# Changing a nanobody against a DUF2141 protein, residue by residue

The target is a DUF2141 domain-containing protein from a Flavobacteriaceae bacterium, and the sequence used may be one domain of it. Its site spans several strands and neighbouring loops, mixing hydrophobic side chains with charged ones.

Target sequence: MKWFFIYLIIFSFGYPERIKLNVEINGIKKSGKLFLAVYDDPVVFESNKSKEFKIKTNVIAELIEDTKIGVYRKSIYLPVGVYAVSFYIDSNNNQKLDFNFFGVPIEQYGFSNNAIGFFGSPSFDQASFRIDKEIKITIKAR

Starting nanobody: QVQLVESGGGLVQVGGSLRLSCVVSGSIDSIPRIGWYRQAPGKRREMVADINYFGDTDYAGSVKGRFTISRDNAKKTSYLQMNNVKPEDTGVYYCRLLSLEVYWGQGTQVTVSS

Modelled complex:
């Protein structure tokens, strides 16, 4: 009995409040498997290679779900902080982002703030946003 | 909700082998990142092995070359093959899932005896 009270108090007191982030991805043109990641580290976010878009091991949240044409919505609970979001949709089930002749991804992808980078991900500064209250971000699938 | 259930723990002789399983159930479509942690009596819980959806692995130095993590995405299951076990491998082994939040299993005891 006494241990349960101490345990609950310590956990409640020691944990930062988690705040709701509402993610909307619109403009999905083909169904497929969505790979989404949440980053809080600029180095991890910017380590992506131009022809290989993989979710790295040091992200703070990951999601893999099937998607339909249209709009995808998801709620994620995160502490106060600065984050960036990336996603891609694997429509041909090869578990990677494919590129066309001009080096542009064939499958749909996106970053928070609708950020765009040269050959790979944008900078963390371009894609980052602050969570200090419930917020909605909208990303257009490119 | 998401649940992780470990199995396969028990008593194993030094130099022997043991295979742990972690089955993920509940409202989760695909398992992004899953791994194994362990805790010996009086010590901190430490990472043992980790594997992402694509099969990329990472190991603690103390188990590299002896332990192998794998996964079966269709069964939502992770495996830890423990070979050439040592007394210092004794502890409670926990499955850890990173998704929208971190989930832990209840743990399974591994005891290495001489």
């Amino acid at each position: 009995m006494k241990w349960f009270f101490i345990y609950l108090i310590i956990f409640s007191f020691g944990y930062p409040e988690r705040i709701k982030l509402n993610v909307e991805i619109n403009g999905i043109k083909k169904s497929g498997k969505l790979f989404l990641a949440v980053y809080d580290d600029p180095v991890v976010f910017e380590s992506n290679k131009s022809k290989e878009f993989k979710i790295k091991t040091n992200v703070i949240a990951e999601l893999i779900e099937d998607t339909k044409i249209g709009v995808y919505r998801k709620s994620i609970y995160l502490p106060v902080g600065v984050y960036a979001v990336s996603f891609y949709i694997d429509s041909n089930n090869n578990q990677k982002l494919d590129f066309n002749f001009f080096g542009v991804p064939i499958e749909q992808y996106g970053f928070s703030n609708n950020a765009i980078g040269f050959f790979g991900s944008p900078s963390f500064d371009q894609a980052s946003f602050r969570i200090d209250k419930e917020i909605k971000i909208t990303i257009k699938a490119r | 909700q998401v649940q992780l259930v470990e199995s396969g723990g028990g008593l194993v002789q030094v130099g022997g082998s043991l295979r742990l399983s972690c089955v993920v159930s509940g409202s989760i479509d695909s398992i992004p990142r899953i791994g194994w942690y362990r805790q010996a009596p009086g010590k901190r819980r430490e990472m043992v092995a980790d594997i992402n959806y694509f099969g990329d692995t990472d190991y603690a130095g103390s188990v590299k070359g002896r332990f192998t993590i794998s996964r079966d995405n269709a069964k939502k299951t992770s495996y830890l093959q423990m070979n050439n076990v040592k007394p210092e491998d004794t502890g409670v082994y926990y499955c850890r899932l990173l998704s929208l939040e971190v989930y832990w299993g209840q743990g399974t005891q591994v005891t290495v005896s001489s």

All structures and binding outcomes here are computational estimates, and none has been measured. Residues are numbered sequentially along each chain, without an antibody numbering scheme. Each mutant is made from, and compared with, the best design so far, called the reference. At first this is the starting nanobody.

## 1. R33P and Y53R

In the binder's CDR1, R33 forms a salt bridge with target E62, rests against T57 and hydrogen-bonds to the K56 backbone. In CDR2, Y53 lies against target F35, I64 and Q95.

With both replaced, the mutant is predicted to bind far worse, and no reliable pose emerges. Proline removes a charge and constrains the backbone, while arginine brings charge to a largely hydrophobic patch. Either could be responsible.

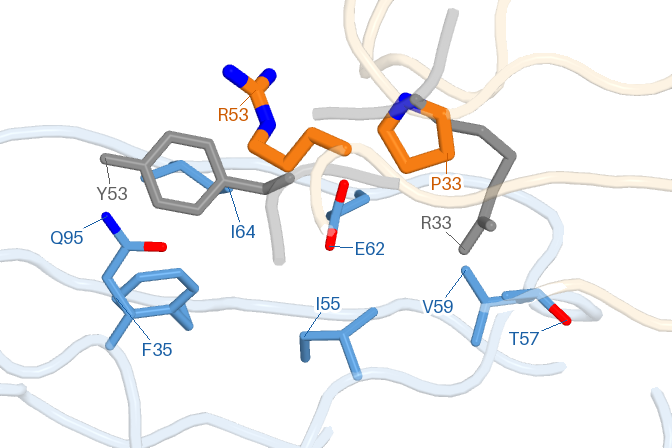
Y53R and R33P are shown near target F35, E62 and I64, with old side chains gray, new ones orange and target residues blue. Each close-up shows one of several predicted models, with close polar atoms joined by dashes; the discussion ignores those that don't recur across predictions.

## 2. R33Y and L100F

Tyrosine replaces the arginine paired with target E62, and phenylalanine replaces CDR3's L100, which touches target L63 and I76.

Predicted binding is far worse, with no dependable placement of the binder. The lost charge or the bulk of either ring may be the cause.

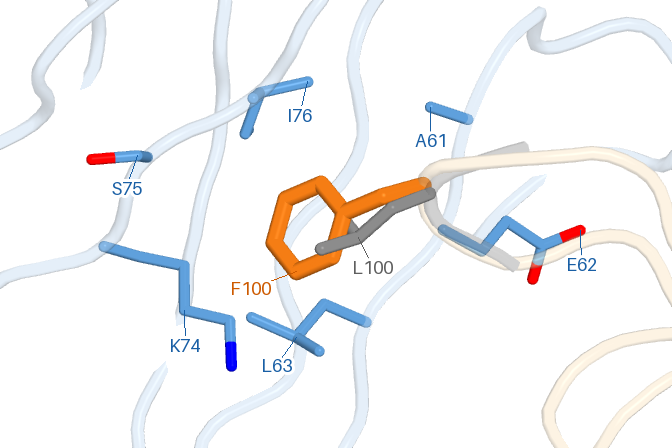
L100F is laid onto the reference pose beside target L63 and I76.

## 3. Y53K

This single change puts lysine in place of the ring that covers target F35, I64 and Q95.

The mutant is predicted to bind far worse. Its pose is too uncertain to show new contacts, but a flexible, charged chain is probably a poor substitute for an aromatic face on this patch.

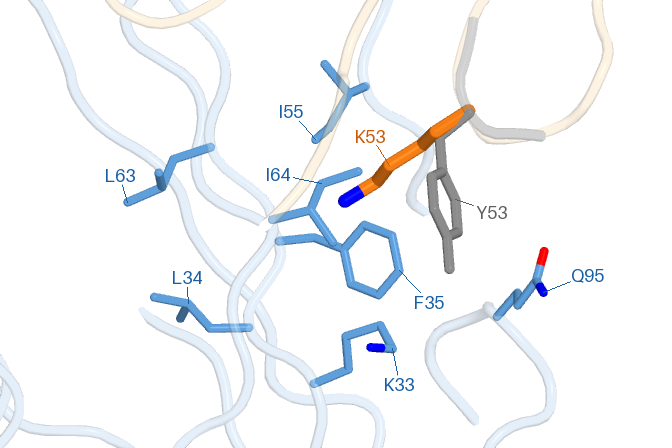
Y53K is overlaid on the reference pose near target F35, I64 and Q95.

## 4. D29T

Binder D29, in CDR1, touches target E65 and hydrogen-bonds to the backbone of D66, close to that residue's own negative charge.

Threonine leaves predicted binding about the same, so the reference stays. T29 only grazes target I64, and binder R33 loses contact with target T57. Relief from repulsion may offset the lost contacts, or the position may matter little.

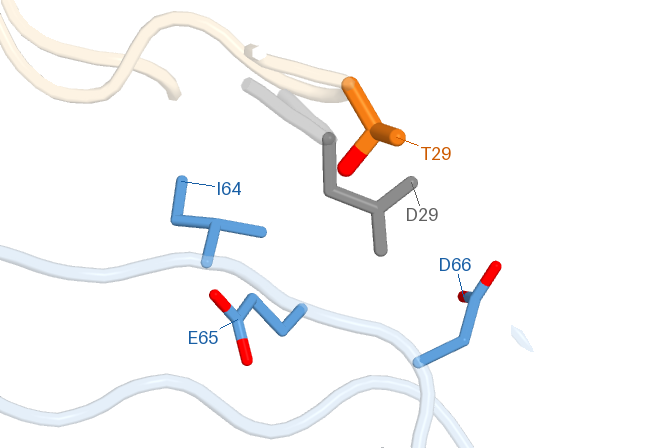
D29T appears beside target I64, E65 and D66.

## 5. Y53P and L98D

Proline replaces the tyrosine on target F35, I64 and Q95. Aspartate replaces CDR3's L98, which only brushes target V59, I60 and E62.

This pair is predicted to bind far worse and yields no trustworthy pose. Losing the ring is a plausible cause, though D98 might also be repelled by target E62.

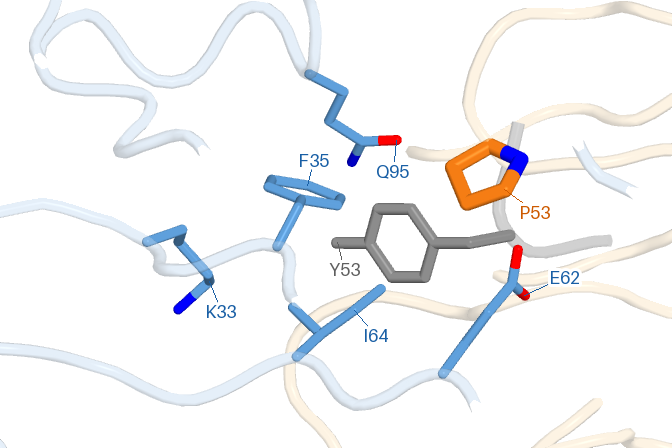
Y53P is shown with target F35, I64 and Q95.

## 6. P32Y and Y53F

CDR1's P32, which sits against target E62 and I64, becomes tyrosine. Binder Y53, on target F35, I64 and Q95, loses its hydroxyl.

The prediction is for far worse binding, without a settled pose. Phenylalanine is the milder change, so crowding by Y32 is the likelier explanation, but neither is tested alone.

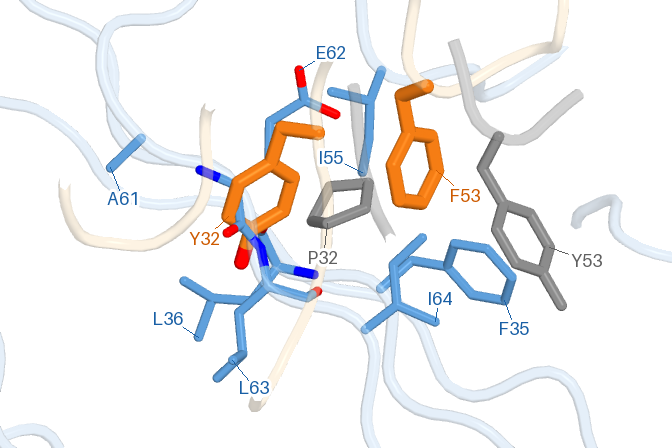
Y53F and P32Y are laid onto the reference pose near target F35, E62 and I64.

## 7. R33K and D56Y

Lysine keeps the positive charge of R33, which contacts target K56, T57 and E62. Tyrosine replaces CDR2's D56, which scarcely reaches target K54.

The mutant is predicted to bind far worse, and its pose shifts. Binder K33 touches target E62 and hydrogen-bonds to it through its own backbone, but lacks the salt bridge and the bond to target K56. Binder Y56 finds no lasting partner. Arginine's reach and branched tip may matter, although D56Y could share the blame.

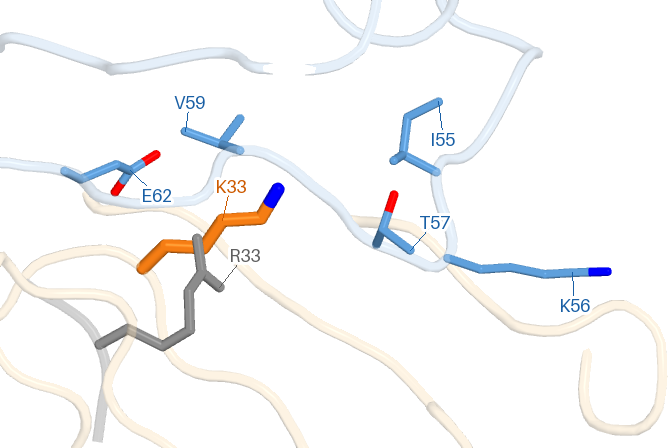
R33K is drawn with target K56, T57 and E62.

## 8. P32G

Glycine removes the proline ring that rests on target E62 and I64.

Predicted binding is essentially unchanged, and the reference keeps proline. G32 only skims those residues. Binder R33 loses its salt bridge with target E62 and its contact with T57, but gains a backbone hydrogen bond to E62, which may compensate.

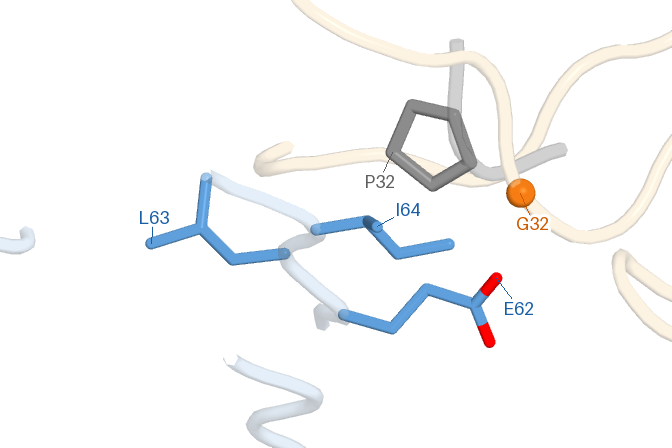
P32G is shown next to target E62, L63 and I64.

## 9. L98F and S99H

In CDR3, L98 lightly touches target V59, I60 and E62. Its neighbour S99 hydrogen-bonds to the backbone of target E62 through both its backbone and its side chain.

With rings at both positions, the mutant is predicted to bind worse. F98 still makes little contact. H99 keeps the backbone bond and meets target L63, but loses the side-chain bond. The added bulk seems to bring too little in return.

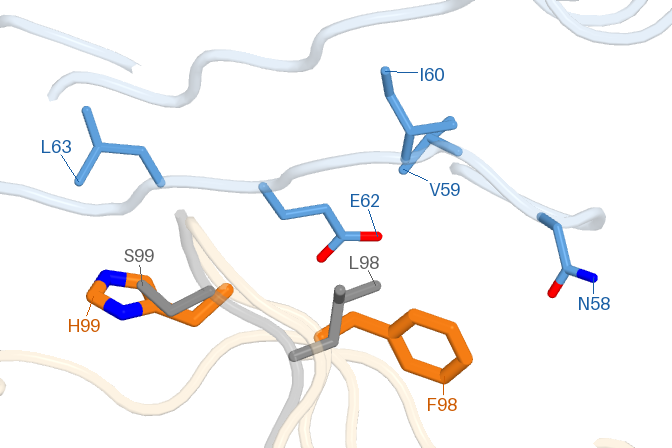
S99H and L98F appear with target V59, E62 and L63.

## 10. D29N and Y53W

Asparagine neutralizes D29, beside target E65 and D66, while tryptophan enlarges the ring on target F35, I64 and Q95.

The mutant is predicted to bind about as well as the reference and is not kept. N29 has no stable contact. W53 retains tyrosine's partners and adds target K33, while binder P32 and F54 also gain contacts. The patch appears to accept another aromatic, but more contacts need not improve predicted binding.

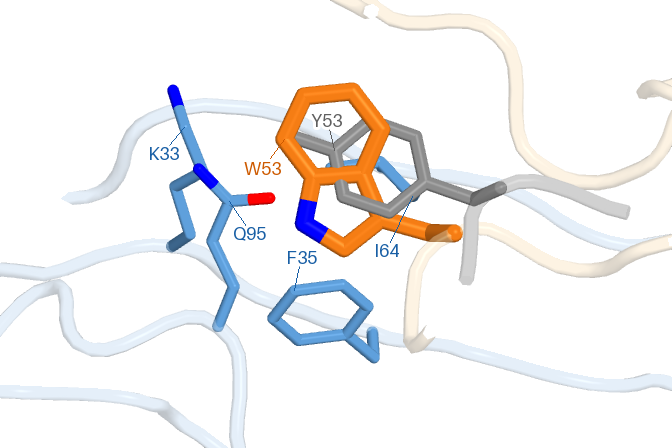
Y53W is shown among target K33, F35, I64 and Q95.

## 11. D29S

Serine replaces the aspartate that touches target E65 and bonds to the D66 backbone.

No real difference in binding is predicted, and the reference stands. S29 makes only glancing contact with target I64 and E65. With threonine and asparagine also tolerated, this position probably contributes little overall.

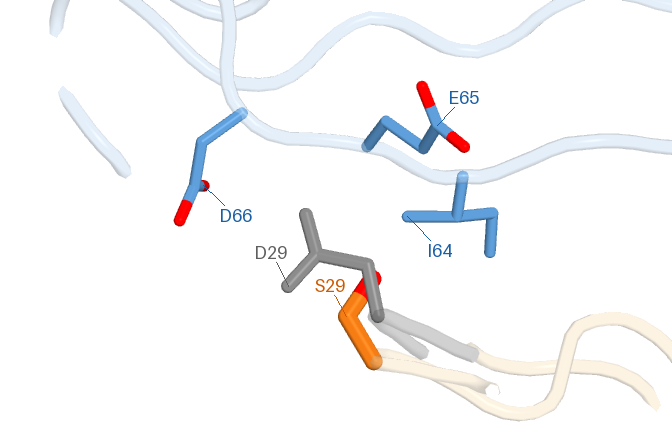
D29S is drawn beside target I64, E65 and D66.

## 12. R33W and L100T

Tryptophan replaces the arginine bridging to target E62, and threonine replaces the leucine against target L63 and I76.

Far worse binding is predicted, and the binder cannot be placed reliably. W33 may fit poorly among polar partners, and T100 offers less hydrophobic surface, but their effects cannot be separated.

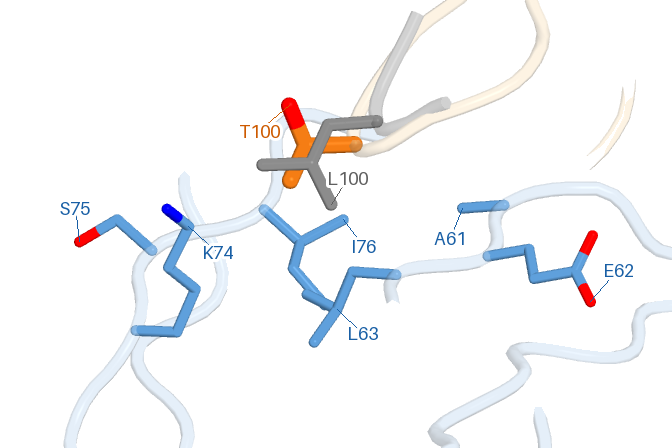
L100T is shown near target L63 and I76.

## 13. P32N

The proline against target E62 and I64 becomes asparagine.

This mutant is predicted to bind worse. Yet N32 keeps both contacts and adds a hydrogen bond to the target's E62 backbone, so the contacts do not explain the result. One possibility is the cost of stripping water from an amide side chain, which neither proline nor glycine pays.

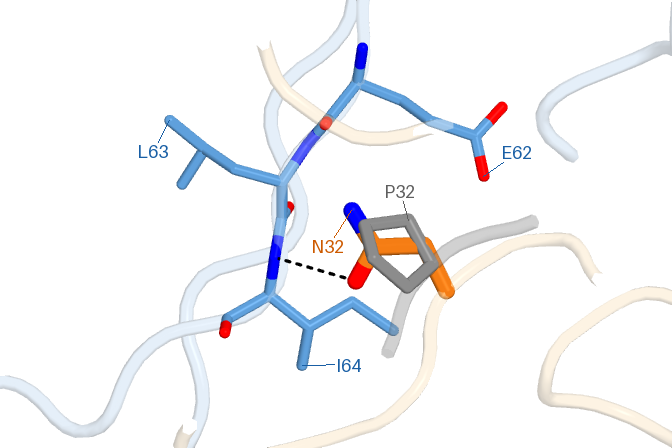
P32N appears with target E62, L63 and I64.

## 14. L98K

Lysine replaces the CDR3 leucine that sits loosely by target V59, I60 and E62.

The mutant is predicted to bind better and becomes the reference. K98 hydrogen-bonds to target N58 and the V59 backbone while lying against I60. Binder F54 now touches target K54, and binder L100 gains a backbone bond with target E62, though R33 leaves target T57. Lysine probably suits this spot because its carbon chain can pack while its amine reaches polar partners.

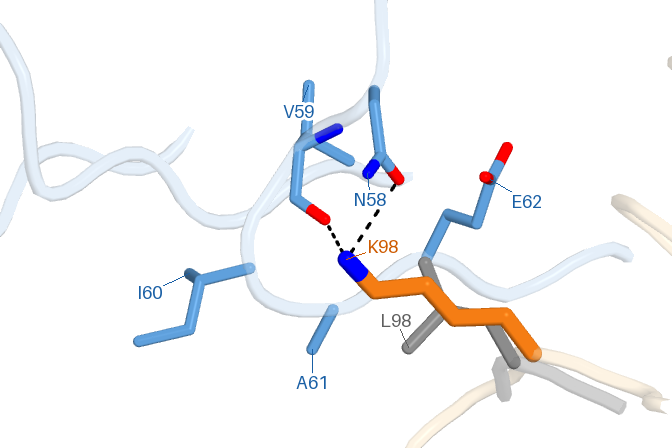
L98K is shown with target N58, V59 and I60.

## 15. S99T and L100E

In the reference, now carrying K98, both S99 and L100 hydrogen-bond to the target's E62 backbone. L100 also touches target L63 and I76.

With threonine and glutamate there, predicted binding is worse. T99 keeps only its backbone bond, and E100 touches only target I76. Binder K98 loses its bond to target N58, and binder R33 its salt bridge. A carboxylate may be unwelcome on this hydrophobic surface, though threonine's branching could also disturb the loop.

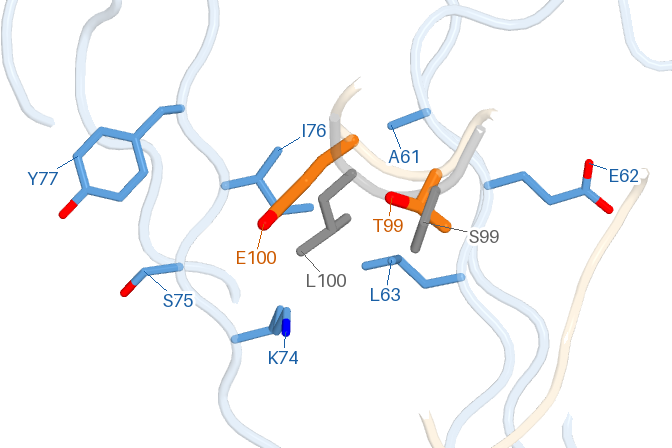
L100E and S99T are drawn near target E62, L63 and I76.

## 16. S99G and L100Y

Glycine removes the serine hydroxyl bonded to the target's E62 backbone. Tyrosine replaces the leucine that contacts target E62, L63 and I76.

This mutant is predicted to bind better, and both changes join K98 in the reference. G99 makes only light contact. Y100 lies against target L63, E65 and K74, hydrogen-bonds to E65 and pairs backbones with Y77. Binder S30 and K98 gain backbone bonds with target I64 and E62 respectively, while the losses include binder R33's salt bridge.

Glycine may let the loop settle while tyrosine serves both hydrophobic and polar partners. The credit belongs to the pair, since neither is tried alone.

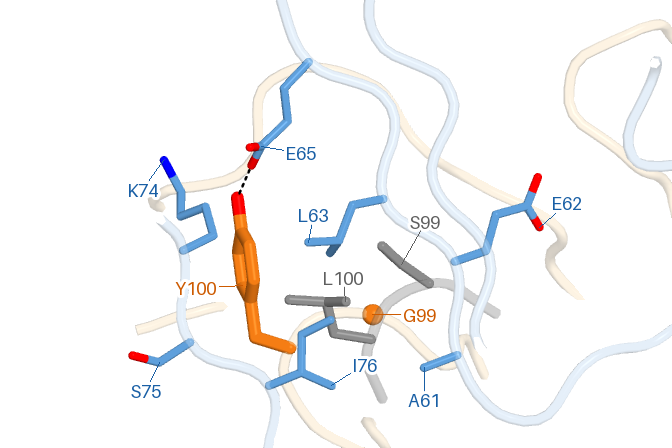
L100Y and S99G appear with target E62, L63, E65 and K74.

## 17. E101R

This change reverses the charge of CDR3's E101, which forms a salt bridge with target R18 and touches Y77.

The mutant is predicted to bind about equally well, so E101 stays. R101 loses the bridge but still rests on target Y77, suggesting that the charge pair adds little.

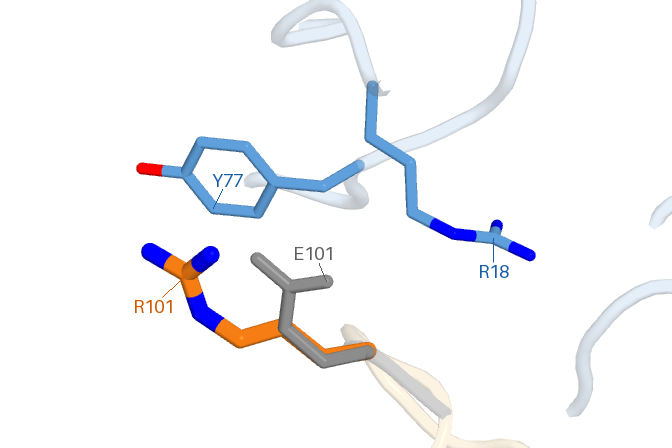
E101R is shown beside target R18 and Y77.

## 18. K98G

Glycine removes the side chain of K98, a residue that hydrogen-bonds to target N58 and the backbones of V59 and E62, and lies against I60.

Predicted binding is far worse, with no credible pose, and K98 is retained. The lost side-chain contacts probably matter, and adjacent glycines at 98 and 99 may also leave the loop too flexible.

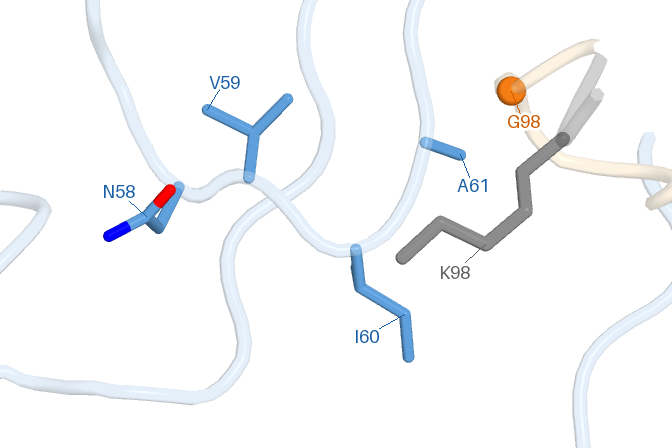
K98G is drawn with target N58, V59 and I60.

## The final design and what the target wants

The best design carries L98K, S99G and L100Y. It is predicted to bind far better than the starting nanobody, and its interface is modelled with confidence.

Final sequence: QVQLVESGGGLVQVGGSLRLSCVVSGSIDSIPRIGWYRQAPGKRREMVADINYFGDTDYAGSVKGRFTISRDNAKKTSYLQMNNVKPEDTGVYYCRLKGYEVYWGQGTQVTVSS

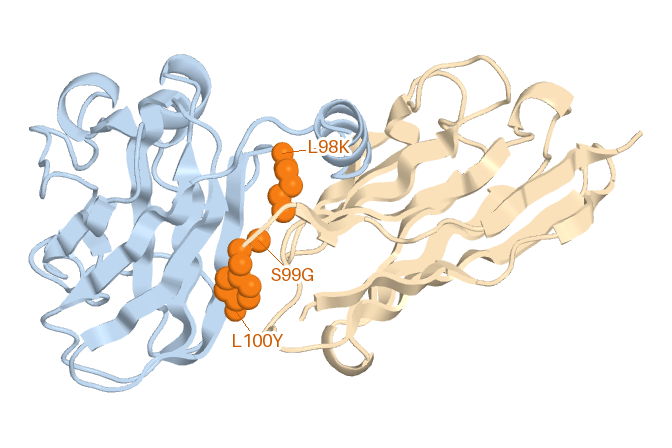
The final complex shows the target in pale blue and the binder in pale orange, with side chains that differ from the start as orange spheres.

The predictions favor a CDR3 that forms backbone hydrogen bonds with the target's strands at E62 and Y77. The clearest side-chain preference is for lysine at binder position 98, reaching target N58, V59 and I60. Glycine at 99 and tyrosine at 100 are favored together, with the ring against target L63, E65 and K74.

In the other loops, they favor an aromatic at binder position 53, over target F35 and I64, and proline or glycine over asparagine at 32. Arginine at 33 is worth keeping, although it is never changed alone and its salt bridge appears dispensable. Binder position 29 tolerates small polar residues, and 101 tolerates either charge.

The predictions argue against lysine at 53 and glycine at 98. Less certainly, because the evidence comes from paired changes, they also disfavor arginine or proline at 53, a large ring at 32, and acidic residues at 98 or 100.